User: The target is an ArsR family transcriptional regulator from Alphaproteobacteria.

Target sequence: MTKQDPTLDALFQALADPTRRAVLAHLASGPAPISDLAAPHDMALPSFLRHITVLEEAGLITSRKSGRVRTCKLAPARLREIEAWLTPYRPLWTREKPRYSQLAKSLYAKPSGT

Starting nanobody, numbered sequentially along the chain: QVQLVESGGGLVQPGGSLRLSCAASGSSIRDMAVGWYRQAPGEQRESVASMGSSGYTYYADSVKGRFTISRDNAKNTVALQMNSLKPEDTAVYYCHAADLDSDEPGEYWGQGTQVTVSS

In silico complex, binder last:
């Protein structure tokens, strides 16, 4: 039985867009109003706002409304899940020789489960 | 609802300067994204410069260092200072505002002002 992680799928799908990645890069420097995030992007308003919704639903950003301005902020805990997913593969591109048998054991040793 | 009216276009020689102005009416643009777009004959409209409500600015690579966007929230206006103008800058320039933060987002366009750079 294949274990599914719908949270991880949503995370990768949210990152599979250059506009959404640019928004995250902007927020790496601090919170910003949606109007600042939209400034570099030449697209229809509903299209840009859908990108914000996808990022928020994936948990990559949060937003707060203060007065008439909605400010977005990066939620870095979700990015740690990407790092965790990458970690067992990291030896494949470091200066150390790959240890495919050890990597395969770590990938297939997960308990069947809940 | 916001209505936008551009002014300041005209004919100028290469190397010259123009300042475009955009007057907004109906509602404040203070919390909106504002910007300038241009369209040359036979080409698609392109973003030239934009500014978010906290002052973050964006410029197209072709105008960076030559054009400066500014806004005056008290006068409800947006401006584009265009220096070192080139024939490639010839286009109709449109003022743009987008209300991204309201429950009913909207965007607004001016009618355009012609800028012609020719010797």
């Amino acid at each position: 039985m294949t274990k599914q992680d719908p949270t991880l799928d949503a995370l990768f799908q949210a990152l599979a867009d250059p506009t959404r990645r640019a928004v995250l890069a902007h927020l790496a420097s601090g919170p910003a109003p949606i109007s600042d995030l939209a400034a570099p992007h030449d697209m229809a308003l509903p299209s840009f706002l859908r990108h914000i919704t996808v990022l928020e639903e994936a948990g990559l950003i949060t937003s707060r409304k203060s007065g008439r301005v909605r400010t977005c902020k990066l939620a870095p805990a979700r990015l740690r899940e990407i790092e965790a997913w990458l970690t067992p593969y990291r030896p494949l591109w470091t200066r150390e020789k790959p240890r495919y048998s050890q990597l395969a054991k770590s990938l297939y040793a997960k308990p069947s489960g809940t | 609802q916001v209505q936008l009216v551009e002014s300041g276009g005209g004919l100028v020689q290469p190397g010259g300067s123009l300042r475009l102005s955009c007057a907004a009416s109906g509602s404040s643009i203070r919390d909106m994204a504002v910007g300038w777009y241009r369209q040359a004959p036979g080409e698609q409209r392109e973003s030239v410069a934009s500014m978010g409500s906290s002052g973050y600015t964006y410029y197209a690579d072709s105008v960076k260092g030559r054009f400066t966007i500014s806004r005056d929230n008290a006068k409800n206006t947006v401006a584009l200072q265009m220096n070192s103008l080139k024939p490639e800058d010839t286009a109709v320039y449109y003022c743009h505002a987008a209300d991204l933060d309201s429950d009913e987002p909207g965007e607004y366009w001016g009618q355009g002002t012609q800028v012609t750079v020719s010797s």

Expert: All structures and outcomes here are computed predictions rather than laboratory measurements.

User: Could Y56H in the binder weaken the interaction with the target?

Expert: Yes, it is predicted to weaken it. In the starting design, our baseline, Tyr56 of CDR2 lies against the target's His26, Asp36, Ala39 and Pro40. The histidine candidate has no reliable pose, perhaps because a smaller, more polar ring covers that patch poorly. Tyr56 stays.

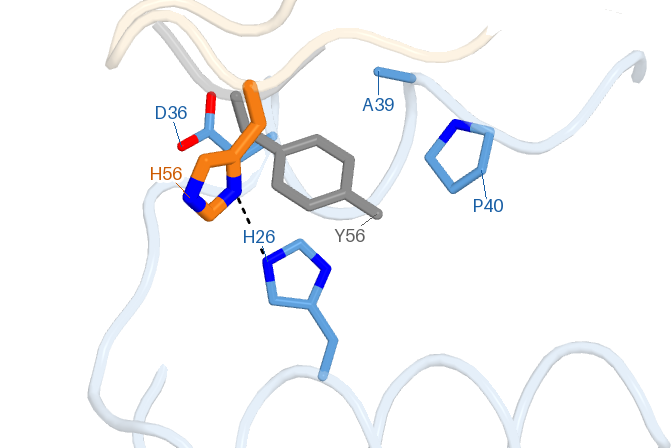
Y56H beside target His26, Asp36, Ala39 and Pro40, with the old side chain gray, the new one orange and target residues blue. The close-ups each come from a single predicted structure, whose polar contacts are dashed; a bond that most other predictions lack is treated as absent in the text.

User: Is the S54F candidate worth pursuing for binding?

Expert: No, it is predicted to bind worse. Ser54 in CDR2 touches target Pro33 and hydrogen-bonds to Asp36 through both backbone and side chain. Phenylalanine removes the hydroxyl and adds bulk, which may explain why this candidate cannot be placed with confidence.

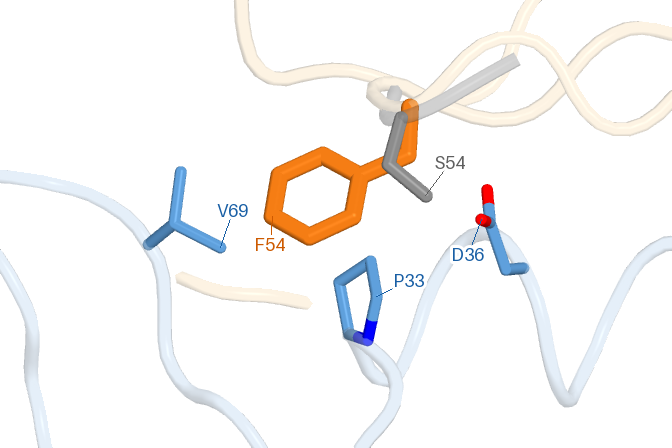
S54F with target Pro33, Asp36 and Val69.

User: Before I order G52I with D99N, does the pair hurt binding?

Expert: Yes, predicted binding suffers. Gly52 in CDR2 grazes target Ser35, Asp36 and Ala39, while Asp99 in CDR3 skims Leu45. No dependable pose emerges. Crowding at position 52 or the lost charge at 99 could be responsible, and neither substitution is kept.

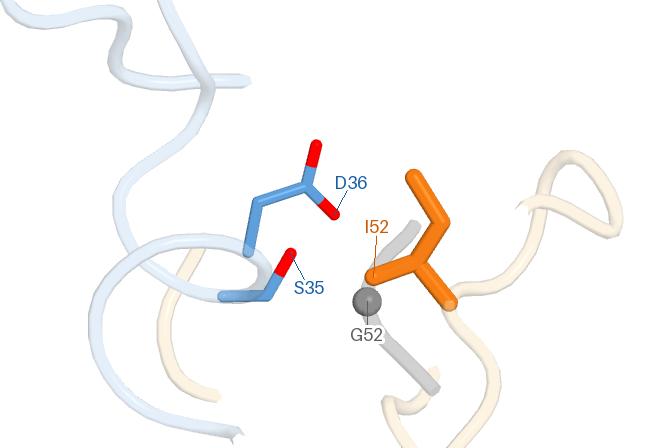
G52I with target Ser35 and Asp36.

User: Is the nanobody a worse binder after L100M than the baseline is?

Expert: No, it is expected to bind about the same. Leu100 in CDR3 sits against a largely hydrophobic patch of target Ile34, Ser35, Ala38, Leu45 and Leu49. Methionine loses Ala38 and Leu49, and some packing elsewhere goes too. New salt bridges, from binder Asp99 to Arg68 and from binder Asp101 to Lys65 and Arg68, may compensate. Leu100 stays.

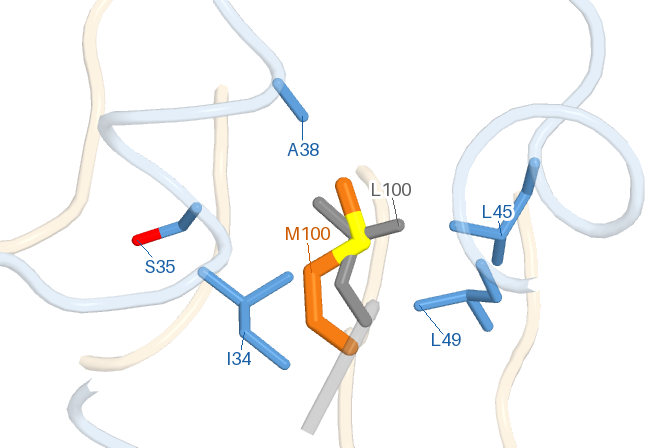
L100M with target Ile34, Ser35, Ala38, Leu45 and Leu49.

User: Is Y58H together with E104P a favorable change?

Expert: Yes, strongly favorable in the prediction, and this becomes the baseline. In CDR2, Tyr58 touches target Ala39 and Pro40, whereas histidine keeps only Pro40. Position 104 in CDR3 has no lasting contact before or after. Elsewhere, binder Tyr37 gains a hydrogen bond to Asp42, Ala98 meets Leu45, and Asp99 forms a salt bridge with Arg68. Proline may steady the loop, but this candidate cannot separate the two substitutions.

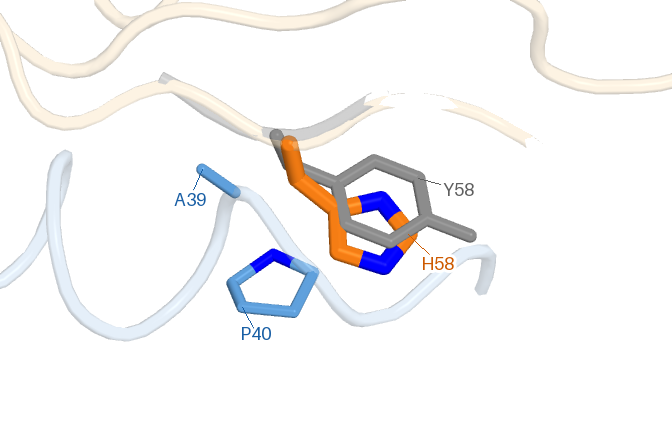
Y58H with target Ala39 and Pro40.

User: Up, down or flat: binding after L100Y?

Expert: Up, as modelled, so Tyr100 joins the baseline. It keeps all of leucine's partners and also reaches target Phe48, suggesting that an aromatic ring fills the patch more completely. Binder Tyr56 and His58 pick up Ala39, and Ser47 gains a backbone hydrogen bond to Asp42, although a few contacts lapse, including Tyr37's hydrogen bond.

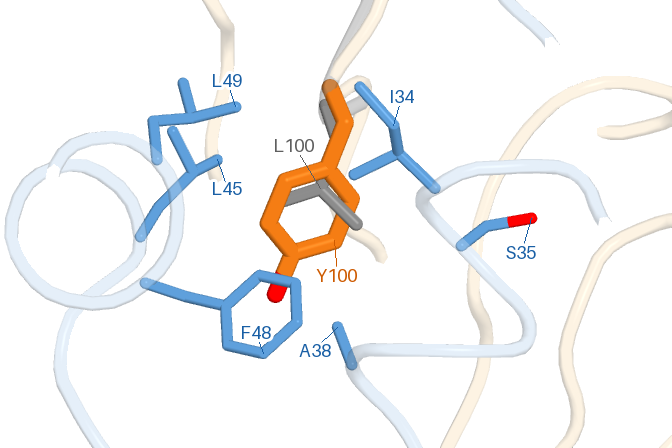
L100Y with target Ile34, Ser35, Ala38, Leu45, Phe48 and Leu49.

User: Could G55R weaken the interaction?

Expert: Unlikely; predicted binding stays similar. Glycine and arginine alike only brush target Asp36 from this CDR2 position, so the new charge finds no salt bridge. Binder Tyr56 loses its contact with Ala39, and the substitution is set aside.

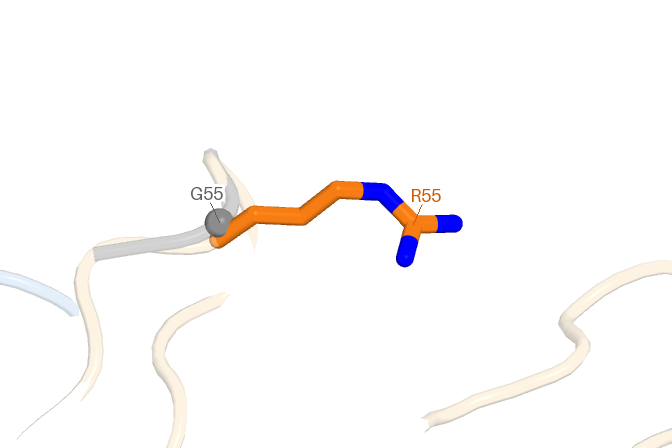
G55R, with no target residue near enough to draw.

User: Is G52W with G106S worth pursuing?

Expert: No, predicted binding is far worse, and no trustworthy pose remains. Gly52 lies close to the target helix bearing Ser35, Asp36 and Ala39, and Gly106 in CDR3 just reaches Leu45. Tryptophan plausibly has too little room, though serine could also disturb CDR3. Both glycines stay.

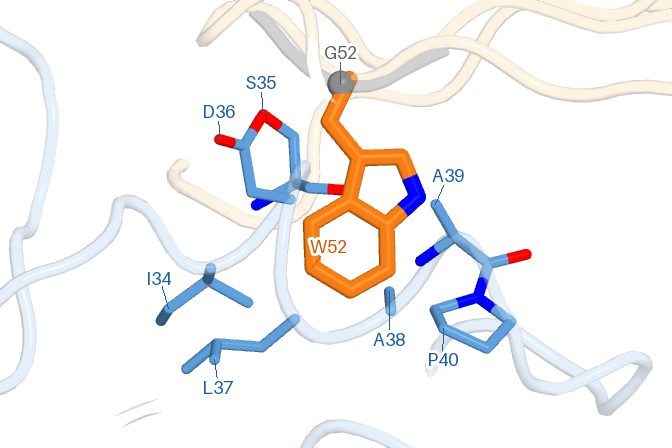
G52W laid onto the earlier design's pose, with the target stretch from Ile34 to Pro40.

User: Before I order S53H with P105Y, do they hurt binding?

Expert: Yes, predicted binding suffers badly. In CDR2, His53 retains serine's backbone hydrogen bonds to target Ser35 and Asp36 and adds contact with Pro33 and Val69, but loses the side-chain bond to Ser35. In CDR3, Tyr105 keeps proline's partners, Leu45 and Leu49, and adds Pro46. The lost bond or the loss of proline's rigidity may outweigh the extra packing. Neither is kept.

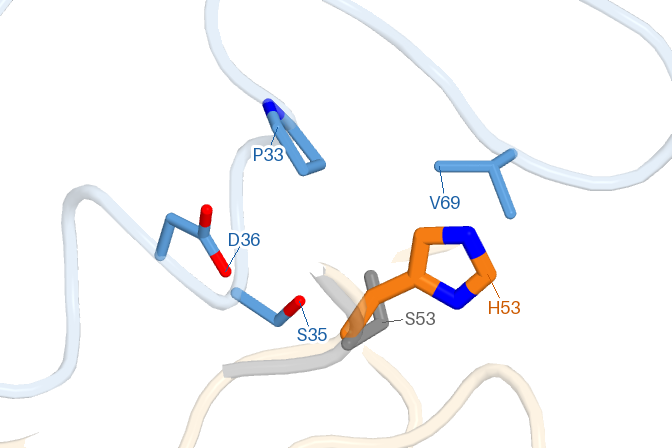
S53H with target Pro33, Ser35, Asp36 and Val69.

User: Is the nanobody a worse binder than the baseline after Y100G?

Expert: Yes, much worse by prediction. Glycine strips away the ring that covers target Ile34, Ser35, Ala38, Leu45, Phe48 and Leu49, and the candidate has no convincing pose. This suggests that Tyr100 anchors the interface.

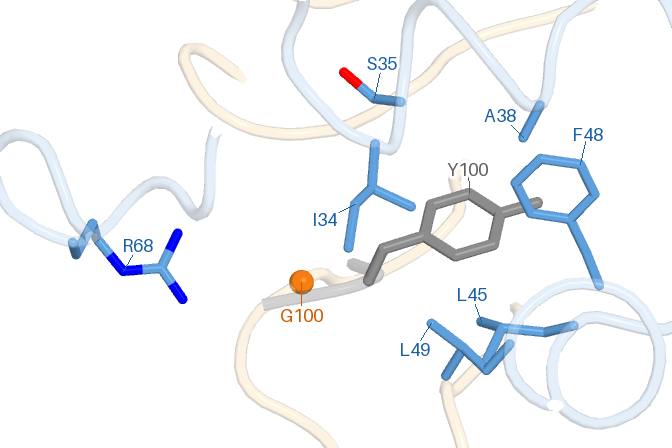
Y100G laid onto the earlier design's pose, with target Ile34, Ser35, Ala38, Leu45, Phe48, Leu49 and Arg68.

User: Is the reversion H58Y favorable?

Expert: It is predicted to be neutral, so His58 stays. Either ring rests on target Ala39 and Pro40. That points to E104P as the likelier source of the earlier paired gain, although position 100 has changed since then.

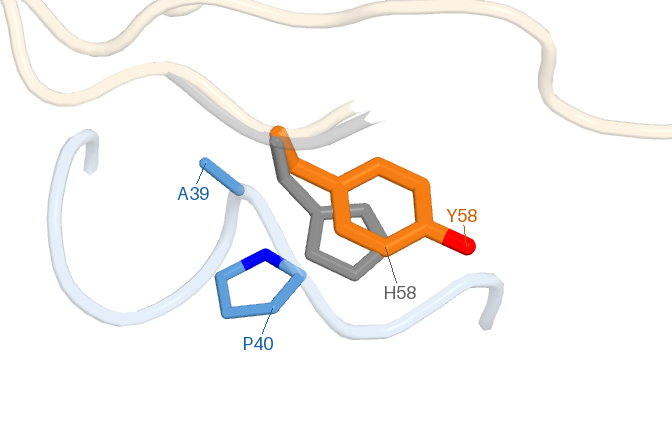
H58Y with target Ala39 and Pro40.

User: Up, down or flat after A33L?

Expert: Predicted binding goes up, and Leu33 enters the baseline. Alanine at this CDR1 position touches only target Ser35. Leucine extends to Ala38 and Ala39, probably filling space over their small nonpolar side chains. Binder Tyr37 packs against and hydrogen-bonds to Asp42, and Asp101 regains Arg68, while Tyr100 gives up Ser35.

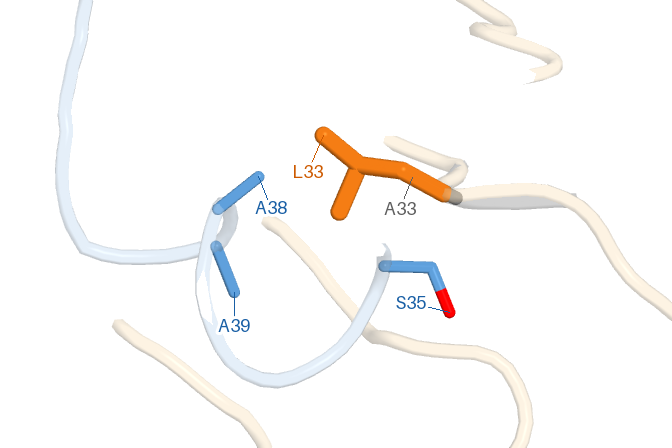
A33L with target Ser35, Ala38 and Ala39.

User: Could Y100W weaken the interaction?

Expert: Yes, it is expected to weaken it greatly, so Tyr100 stays. Tryptophan touches everything tyrosine does, plus target Ser35, so the contacts do not explain the drop. The larger double ring may simply fit less comfortably.

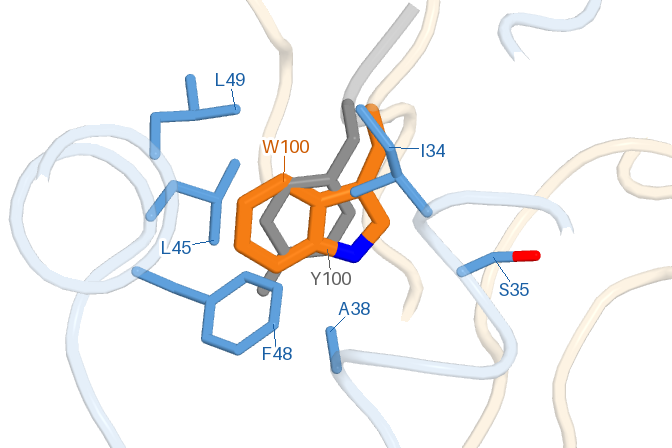
Y100W with target Ile34, Ser35, Ala38, Leu45, Phe48 and Leu49.

User: Is G52S worth pursuing?

Expert: No, its computed binding is worse. Serine presses on target Ser35 and Asp36, which glycine only grazes, and hydrogen-bonds to Asp36. Binder Ser54 and Glu107 also gain hydrogen bonds. However, binder Asp31 loses Val69, Leu33 loses Ser35, and Tyr37 loses its bond to Asp42. Even a small side chain seems to shift the fit, consistent with both bulkier candidates at this position. Gly52 stays.

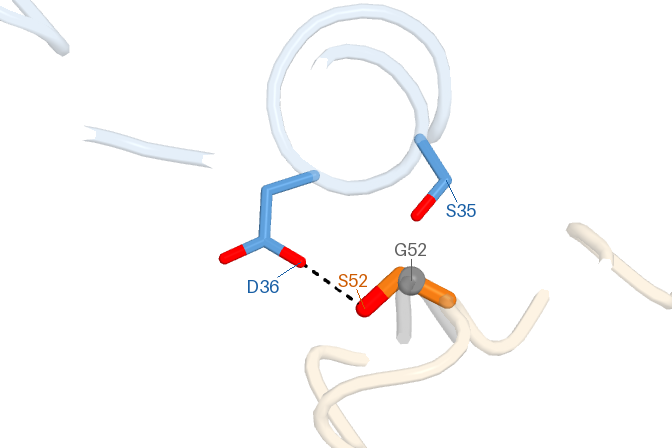
G52S with target Ser35 and Asp36.

User: Before I order M32H, does it hurt binding?

Expert: No, it is essentially neutral in the prediction. Met32 in CDR1 hardly meets target Ser35, and histidine adds only a glancing contact with Arg68. Binder Tyr37 and Glu107 lose packing against Asp42 and Leu45, respectively. The baseline is unchanged.

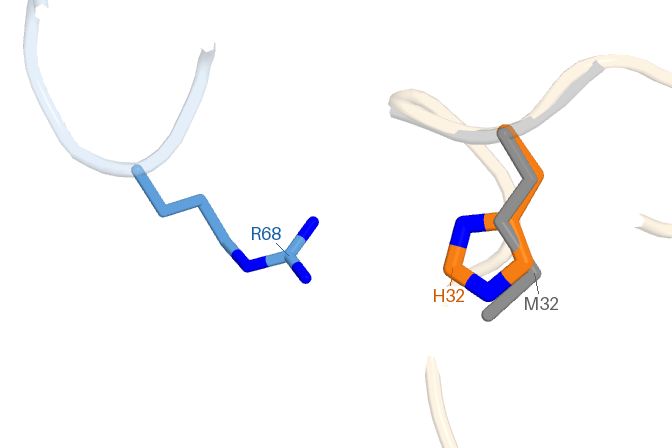
M32H with target Arg68.

User: Is the nanobody a worse binder after S54N with E107K?

Expert: Yes, it is predicted to bind far worse, with no credible pose. In the baseline, Ser54 touches target Pro33 and bonds to Asp36 through its backbone, while Glu107 in CDR3 lies against Leu45. Asparagine may crowd the turn, as phenylalanine might, but the charge reversal at 107 could matter too. Both are dropped.

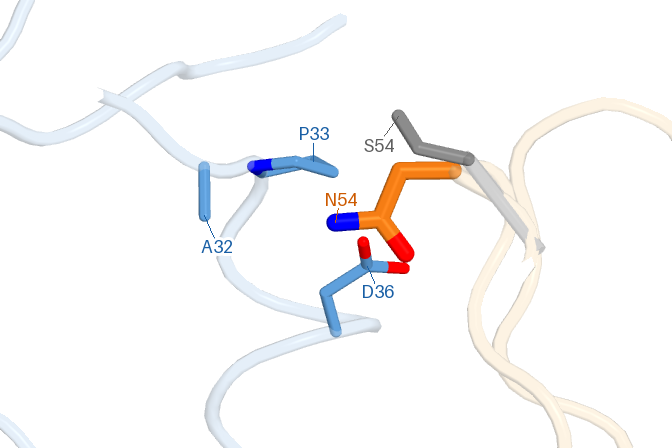
S54N laid onto the earlier design's pose, with target Ala32, Pro33 and Asp36.

User: Is M32N a favorable change?

Expert: The prediction is neutral, so Met32 stays. Asparagine, like methionine, merely skims target Ser35, and binder Tyr37 again loses its packing against Asp42. Position 32 appears to contribute little directly.

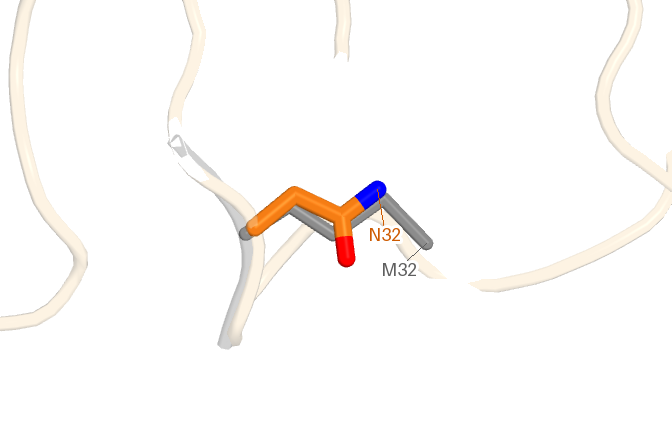
M32N, with no target residue near enough to draw.

User: Which design comes out best overall?

Expert: The one carrying A33L, Y58H, L100Y and E104P. It has a confidently modelled interface and is predicted to bind far better than the starting nanobody.

Its sequence is: QVQLVESGGGLVQPGGSLRLSCAASGSSIRDMLVGWYRQAPGEQRESVASMGSSGYTHYADSVKGRFTISRDNAKNTVALQMNSLKPEDTAVYYCHAADYDSDPPGEYWGQGTQVTVSS

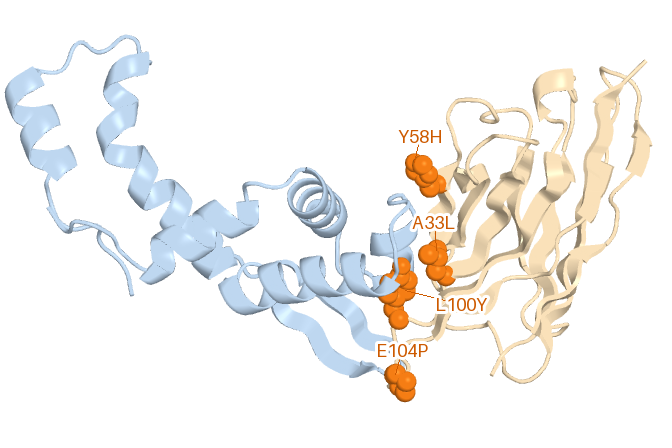
The final complex, with the target pale blue, the binder pale orange and side chains that differ from the start as orange spheres.

User: What does this target want from a binder?

Expert: The predictions favor well-sized hydrophobic side chains on its helices. Binder position 100 does best with tyrosine against Ile34, Ala38, Leu45, Phe48 and Leu49, with Pro105 alongside. Leucine at 33 covers Ala38 and Ala39, Tyr56 and either histidine or tyrosine at 58 cover Ala39 and Pro40, and proline at 104 probably helps indirectly.

Polar contacts surround that core. Binder Ser50 bonds to the backbone of target Ala39, Ser53 and Ser54 to the Ser35 and Asp36 stretch, and framework Tyr37 to Asp42, while Asp31 and Asp99 pair with Arg68.

The predictions argue against a side chain at 52, bulk at 54, histidine at 56, and glycine or tryptophan at 100. Replacing Ser53, Asp99, Pro105, Gly106 or Glu107 is suspect only from paired substitutions, and positions 32 and 55 tolerate the changes tried without benefit. Added contacts appear to help only when the surrounding fit survives.